# An antibody Fv against a TonB C-terminal domain

The surface this binder covers is a stretch of helix and the strands beside it, on a TonB C-terminal domain-containing protein from Phyllobacteriaceae. All structures and binding effects here are computed by a model, and none is measured.

The target: MKRLLLGLAFLTAAMLPAHAAETDAEFAQRLHQHLMTVRADERVIAVARDASPSNVTVEFRLDPEGKVGKPKIVHSILSQDAQKAILAALGDLPPILLNGYVAEATYQLPLRLEYTEPVPPAAPAQ

The starting Fv: VH: QVQLVQSGAEMKKPGASVKVSCKASGYTFAYYWMHWVRQAPGQGLEWMGWIFPVNGVTNYAQKFQDWVTMTRDTSINTAYMELRLRSDDTAVYYCARGGGISTFKILGDWGQGTLVTVSS VL: DIQMTQSPSFLSASVGDRVTITCRASQGISNNLAWYQQKPGKAPKLLIYAADKLQRGVPSRFGGSGSGTEFTLTISSLQPEDFATYYCQQGKNDPITFGPGTKVEIK

Computed backbone of the complex, before any changes:
Amino acid sequence: MKRLLLGLAFLTAAMLPAHAAETDAEFAQRLHQHLMTVRADERVIAVARDASPSNVTVEFRLDPEGKVGKPKIVHSILSQDAQKAILAALGDLPPILLNGYVAEATYQLPLRLEYTEPVPPAAPAQ
Amino acid sequence: QVQLVQSGAEMKKPGASVKVSCKASGYTFAYYWMHWVRQAPGQGLEWMGWIFPVNGVTNYAQKFQDWVTMTRDTSINTAYMELRLRSDDTAVYYCARGGGISTFKILGDWGQGTLVTVSS
Amino acid sequence: DIQMTQSPSFLSASVGDRVTITCRASQGISNNLAWYQQKPGKAPKLLIYAADKLQRGVPSRFGGSGSGTEFTLTISSLQPEDFATYYCQQGKNDPITFGPGTKVEIK
Repeated sequence: MKRLLLGLAFLTAAMLPAHAAETDAEFAQRLHQHLMTVRADERVIAVARDASPSNVTVEFRLDPEGKVGKPKIVHSILSQDAQKAILAALGDLPPILLNGYVAEATYQLPLRLEYTEPVPPAAPAQ
Repeated sequence: QVQLVQSGAEMKKPGASVKVSCKASGYTFAYYWMHWVRQAPGQGLEWMGWIFPVNGVTNYAQKFQDWVTMTRDTSINTAYMELRLRSDDTAVYYCARGGGISTFKILGDWGQGTLVTVSS
Repeated sequence: DIQMTQSPSFLSASVGDRVTITCRASQGISNNLAWYQQKPGKAPKLLIYAADKLQRGVPSRFGGSGSGTEFTLTISSLQPEDFATYYCQQGKNDPITFGPGTKVEIK
């Protein structure tokens, strides 16, 4: 009866690498949230006020440090000026931690940029 | 394991609408693009569009732009394709999941298809 | 829009034959090409992505090659389960487009 190596198989499974691998979905979530921080950029706020929701599909690369590079809009109904404002904001984003993902890959993300009127600070009590 | 289960066959008249559902399981629904592709009897494959389930943003092929609406409900992991039907829209309609974020136009997982028959 | 063509439209072959199917794009798509197999009454099945990469679970007798505008799917030794229609698909630009298909039939 050939029942050898069962303990060896358990031992090798127990020696899996300790560092956690980020899944494709987890990276997509981080990358999407990172790009969505452009909502705070004044150039983007102005565009979103005029055309909310402002939907754009952005194509871009990540350099080895995780900086957004060569962003372009591959689908949108927005004006060219609105698109330029959004691209400028995207180009100014700080790098994202790649965490083992491949630099120089081409990514696409559809962004929904909604304008919400800022709530003014509460007026002083009378 | 990834599964895409579509709603059953439909028979409709021209001018009616059909809403086909695609229930997903075995993966994180929100962060994989869902595509819709149709195939008329005896014909090839025709891409209709995609939806990004996180935010509901869509991109439709120009042919379908005024006729199709793609939606999703992330609480039940389900994508929908609604089409206002014309007499030449008889086809099998497939949902298909894109790959990872950099390969989302590669259609690695497909639903079983939904036959929509349009007759007078 | 990027138009895809396939050659031949039909081919008749015997089990064990080497089969070659060609796909051409109307403009450069780099390696953004996928191949699908479809049997009657079934959904398409992904075989090859990125022009030459084998999808998990696909037999090694399938191979892809090419870049730019010309691409080839090869089946090195045709099996009974390989009689199907084969489609290429470009993923460079929306709208995503498919070739018209190549039907492989029993000789």

Binder residues carry H: or L: for the heavy or light chain, numbered sequentially along each chain rather than by an antibody scheme. Residues without a prefix belong to the target, so H32 is a target histidine. Each candidate is built from the incumbent, the best design so far, and compared with it.

## CDR-H3 and CDR-L1

The starting design has no reliable modelled pose, so we cannot say what H:S102 or L:N32 touches. What does H:S102L + L:N32D do to predicted binding? It becomes far stronger, and this candidate is the new incumbent. H:L102 packs against A105 and Y107, while L:D32 makes no lasting contact. The leucine, a good match for a methyl group and an aromatic ring, is the likelier cause, though the two replacements arrive together.

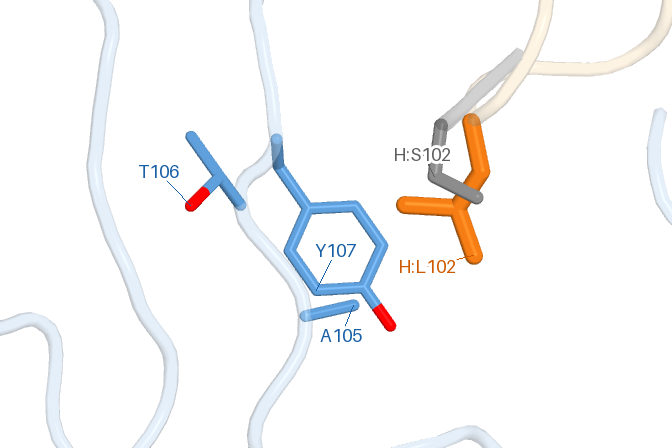
H:S102L beside A105, T106 and Y107, with the old side chain in gray, the new one in orange and target residues in blue. Dashes in these pictures mark polar contacts in a single prediction; some don't hold up in repeat predictions, and the text doesn't count them.

H:L102 now rests on A105 and Y107. Does H:L102V improve predicted binding? No, it makes it much worse. Valine keeps Y107 but loses A105. It is just as nonpolar in character but a carbon shorter, so reach probably matters here.

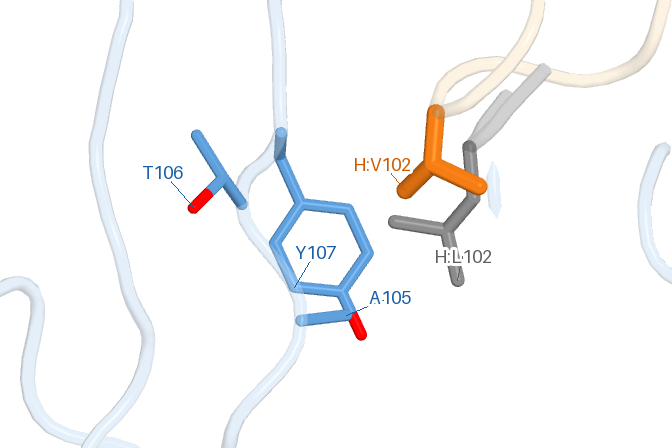
H:L102V with target residues A105, T106 and Y107.

Would H:L102R, at that same contact with A105 and Y107, give the target a stronger partner? No, a weaker one is predicted. Arginine keeps both contacts, forms a salt bridge with D24, packs on Y101, and hydrogen-bonds to Y101 and the backbone of V102. Its long stem may partly stand in for leucine, while the polar bonds perhaps fail to repay the cost of pulling a charge out of water.

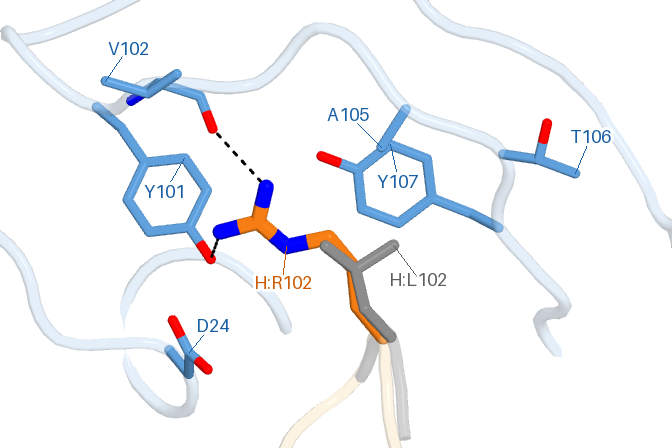
H:L102R with target residues D24, Y101, V102, A105, T106 and Y107.

What follows if H:L102D puts an acid where leucine meets A105 and Y107? Predicted binding becomes far weaker, and the model finds no dependable pose. A short, charged side chain presumably cannot cover this nonpolar patch. The incumbent keeps its leucine.

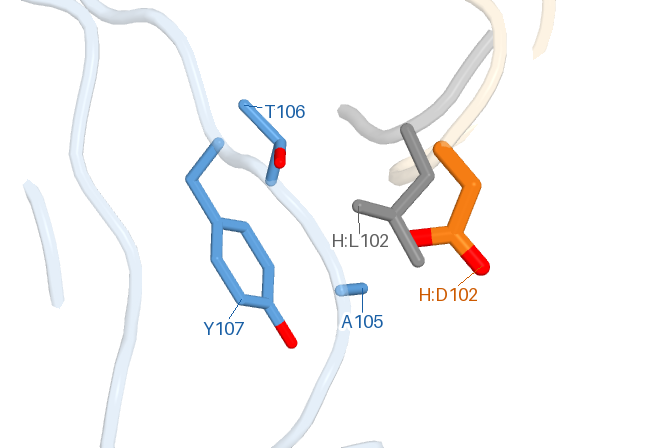
H:L102D laid onto the incumbent's pose, near A105, T106 and Y107.

## The loops along the strands

In CDR-H2, H:N59 packs against H75 and hydrogen-bonds to it. Does H:N59Y improve predicted binding? Yes, plainly, and the candidate becomes the incumbent. Tyrosine gives up the hydrogen bond but still packs on H75. Its broad ring may make a better surface for the histidine than a small amide does.

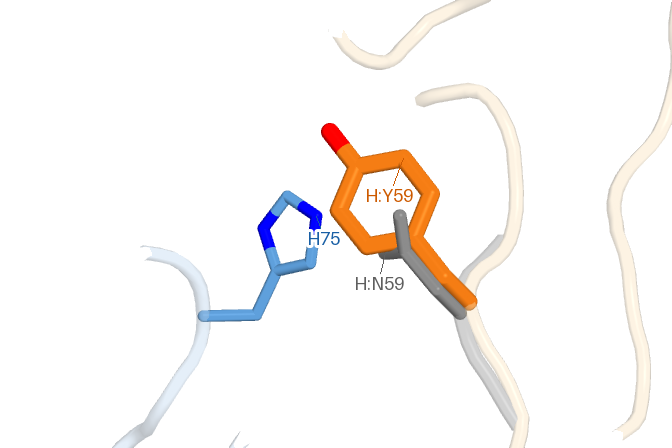
H:N59Y with target residue H75.

H:K105, in CDR-H3, only grazes Q108. Does H:K105L make a stronger partner than the incumbent? No, a much weaker one is predicted, with no reliable pose. So faint a contact does not explain the loss. The lysine may support the loop's shape or suit an exposed position.

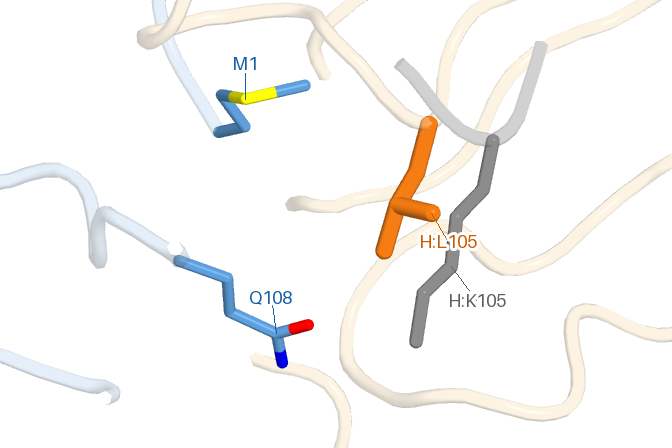
H:K105L with target residues M1 and Q108.

H:V54 brushes H32, and L:D94, in CDR-L3, packs on and hydrogen-bonds to H75. What is the consequence of H:V54A + L:D94E? Essentially none: predicted binding is unchanged, and the incumbent stays. Alanine has no steady contact, glutamate keeps both interactions with H75, and H:N55 gains a hydrogen bond to H32. Apparently little is lost with the valine, and either acid can serve the histidine.

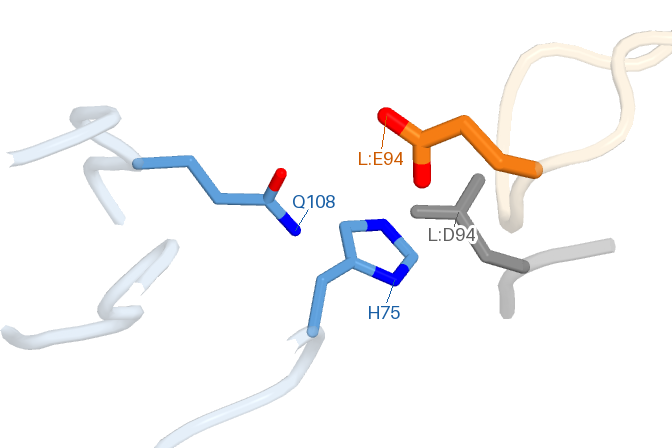
L:D94E with target residues H75 and Q108.

H:V57 lies against P110 and R112, while L:N93 has no steady contact. Does H:V57I + L:N93S improve predicted binding? No, it is roughly neutral, and neither replacement is kept. Isoleucine adds packing on the target's N55 and L111, and H:N55 gains a backbone hydrogen bond to R112. The serine stays out of steady contact.

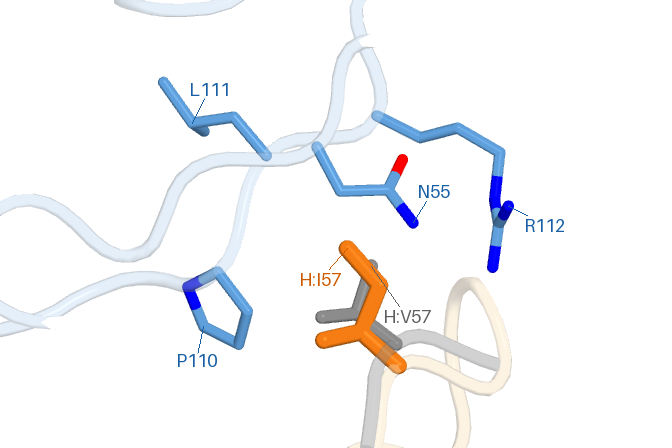
H:V57I with target residues N55, P110, L111 and R112.

Does H:V57I alone, again replacing the valine on P110 and R112, give a stronger partner? No, an equivalent one is predicted. The same extra packing and backbone bond appear, so the light-chain serine was probably not masking a gain. Valine seems to do enough here already, and touching more of the target need not raise predicted affinity.

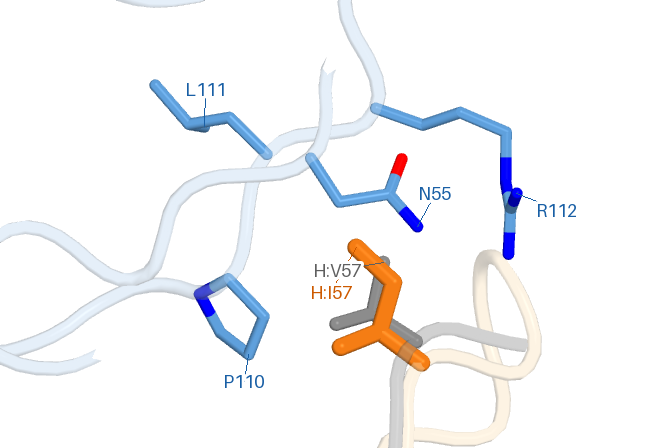
H:V57I with N55, P110, L111 and R112 of the target.

Now take H:V57I + H:K105L, changing both the valine on P110 and R112 and the lysine that skims Q108. What happens to predicted binding? It becomes far weaker, and no convincing pose remains. The separate candidates point to H:K105L, which does the same alone, whereas H:V57I is neutral.

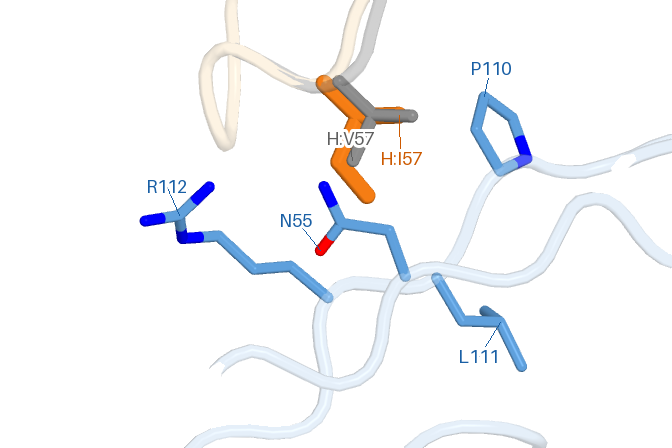
H:V57I laid onto the incumbent's pose, near N55, P110, L111 and R112.

## The heavy chain across helix and strands

H:N55 hydrogen-bonds to the backbone of P110 and packs on R112. H:I101 bridges helix and strand, touching A28, Y107 and L109. Does H:N55L + H:I101V improve predicted binding? No, it is far worse, with no trustworthy pose. Leucine's side chain cannot hydrogen-bond, and valine may underfill the nonpolar site. Either or both could be responsible.

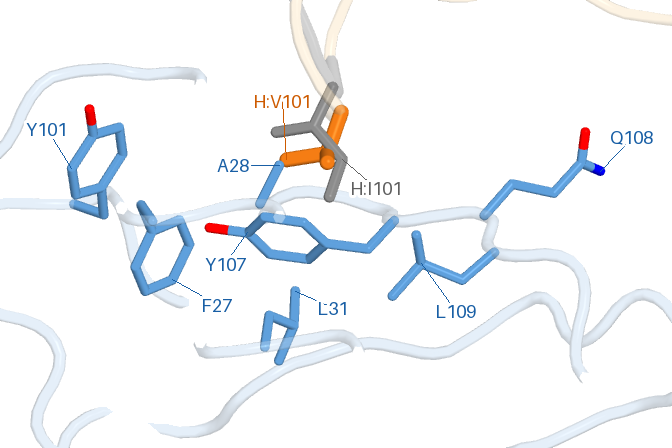
H:I101V among target residues F27, A28, L31, Y101, Y107, Q108 and L109.

H:V54 has only its light touch on H32, and H:Y59 packs on H75. Would H:V54L + H:Y59T give the target a stronger partner? No, the prediction is a far weaker one that lacks a settled pose. Losing the ring at H75 is a plausible cause, given the earlier gain from tyrosine, but the larger leucine might also crowd its neighbours.

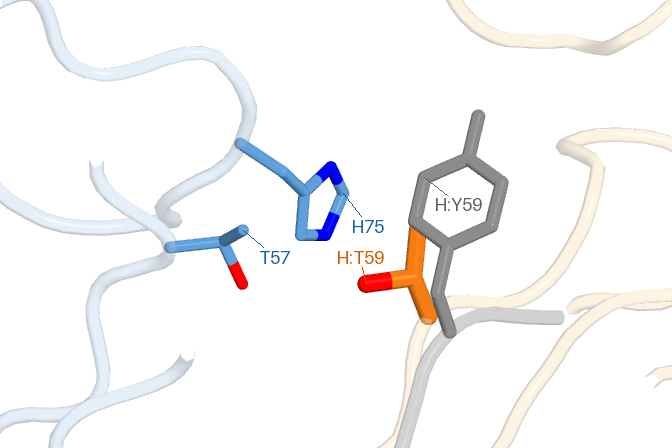
H:Y59T with target residues T57 and H75.

In CDR-H1, H:Y31 lies along the helix on A25, A28, Q29 and H32, and hydrogen-bonds to H32. H:W50 packs on P110. What consequence does H:Y31Q + H:W50H have? Predicted binding becomes much weaker, and the model cannot place the Fv with confidence. Both replacements trade a large aromatic surface for something smaller and more polar, and this candidate cannot separate their effects.

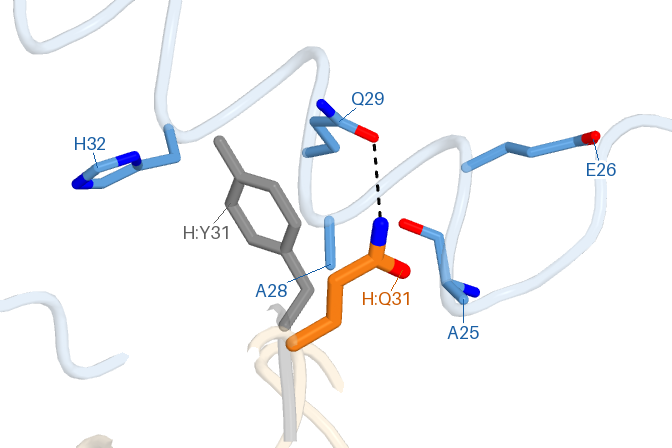
H:Y31Q with target residues A25, E26, A28, Q29 and H32.

Return to H:N55, on R112 and the P110 backbone, and H:L102, on A105 and Y107. Does H:N55M + H:L102V improve predicted binding? No, it makes it far worse. Methionine packs on H32, P110, L111 and R112 and makes a backbone hydrogen bond to R112, but the bond to P110 is gone. H:V102 again misses A105, H:Y31 loses A25, and H:V57 loses R112. Since H:L102V was very costly on an earlier incumbent, it may suffice as the explanation, leaving methionine's own effect unknown.

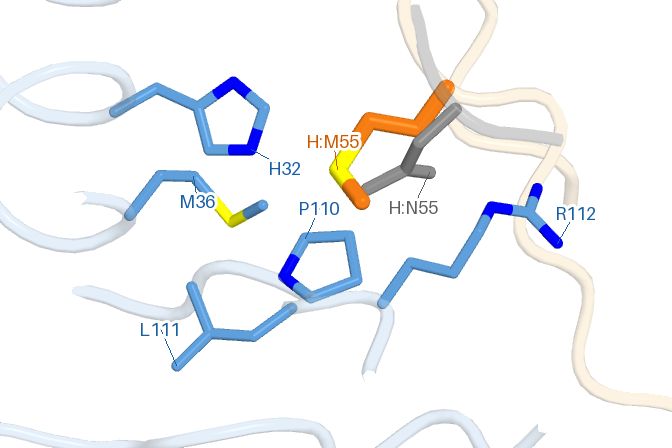
H:N55M with target residues H32, M36, P110, L111 and R112.

H:Y31 spans the helix from A25 to H32. Does H:Y31H, which keeps an aromatic ring there, make a stronger partner? No, a much weaker one is predicted. Histidine touches only Q29, the hydrogen bond to H32 disappears, and H:T28 loses its contact with A25. Tyrosine's length and hydroxyl both seem useful on this helix, which would also fit the result with glutamine.

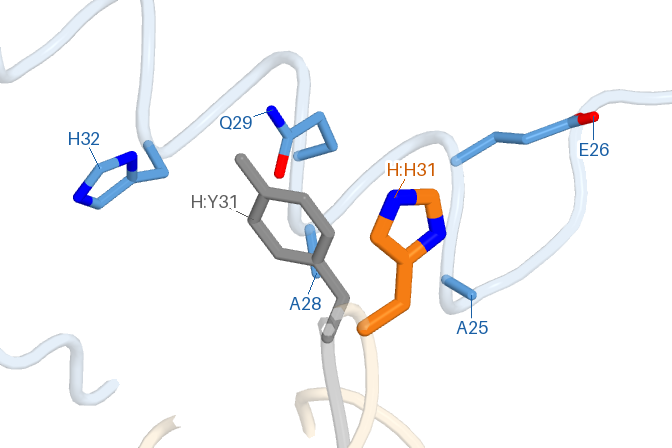
H:Y31H with target residues A25, E26, A28, Q29 and H32.

## What the target asks of a binder

The best design carries H:S102L + H:N59Y + L:N32D. It has a confidently modelled interface and is predicted to bind far better than the start.

Its sequence: VH: QVQLVQSGAEMKKPGASVKVSCKASGYTFAYYWMHWVRQAPGQGLEWMGWIFPVNGVTYYAQKFQDWVTMTRDTSINTAYMELRLRSDDTAVYYCARGGGILTFKILGDWGQGTLVTVSS VL: DIQMTQSPSFLSASVGDRVTITCRASQGISNDLAWYQQKPGKAPKLLIYAADKLQRGVPSRFGGSGSGTEFTLTISSLQPEDFATYYCQQGKNDPITFGPGTKVEIK

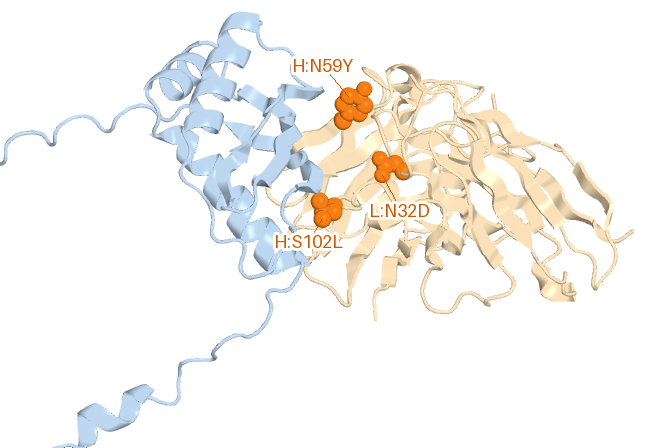
The whole final complex, with the target in pale blue, the binder in pale orange and the side chains that differ from the start as orange spheres.

The predictions favor a heavy chain that grips helix and strands together. The clearest preferences are leucine at H:102, nonpolar and long enough to cover A105 and Y107; tyrosine at H:31, lying along the helix and bonding to H32; and tyrosine at H:59, against H75. They also favor lysine over leucine at H:105, for reasons the contacts do not reveal.

In the model, H:I101 joins A28 to Y107 and L109, the rings of H:W33, H:W50 and H:F52 gather around L109 and P110, and H:N55 bonds to the P110 backbone. None is tested alone, so keeping them is a cautious choice. There appears to be more freedom at H:57, which takes valine or isoleucine, and at L:94, where either acid reaches H75.

The predictions argue against short or charged side chains at H:102, against shrinking H:Y31, and against assuming that a residue with little target contact is free to change.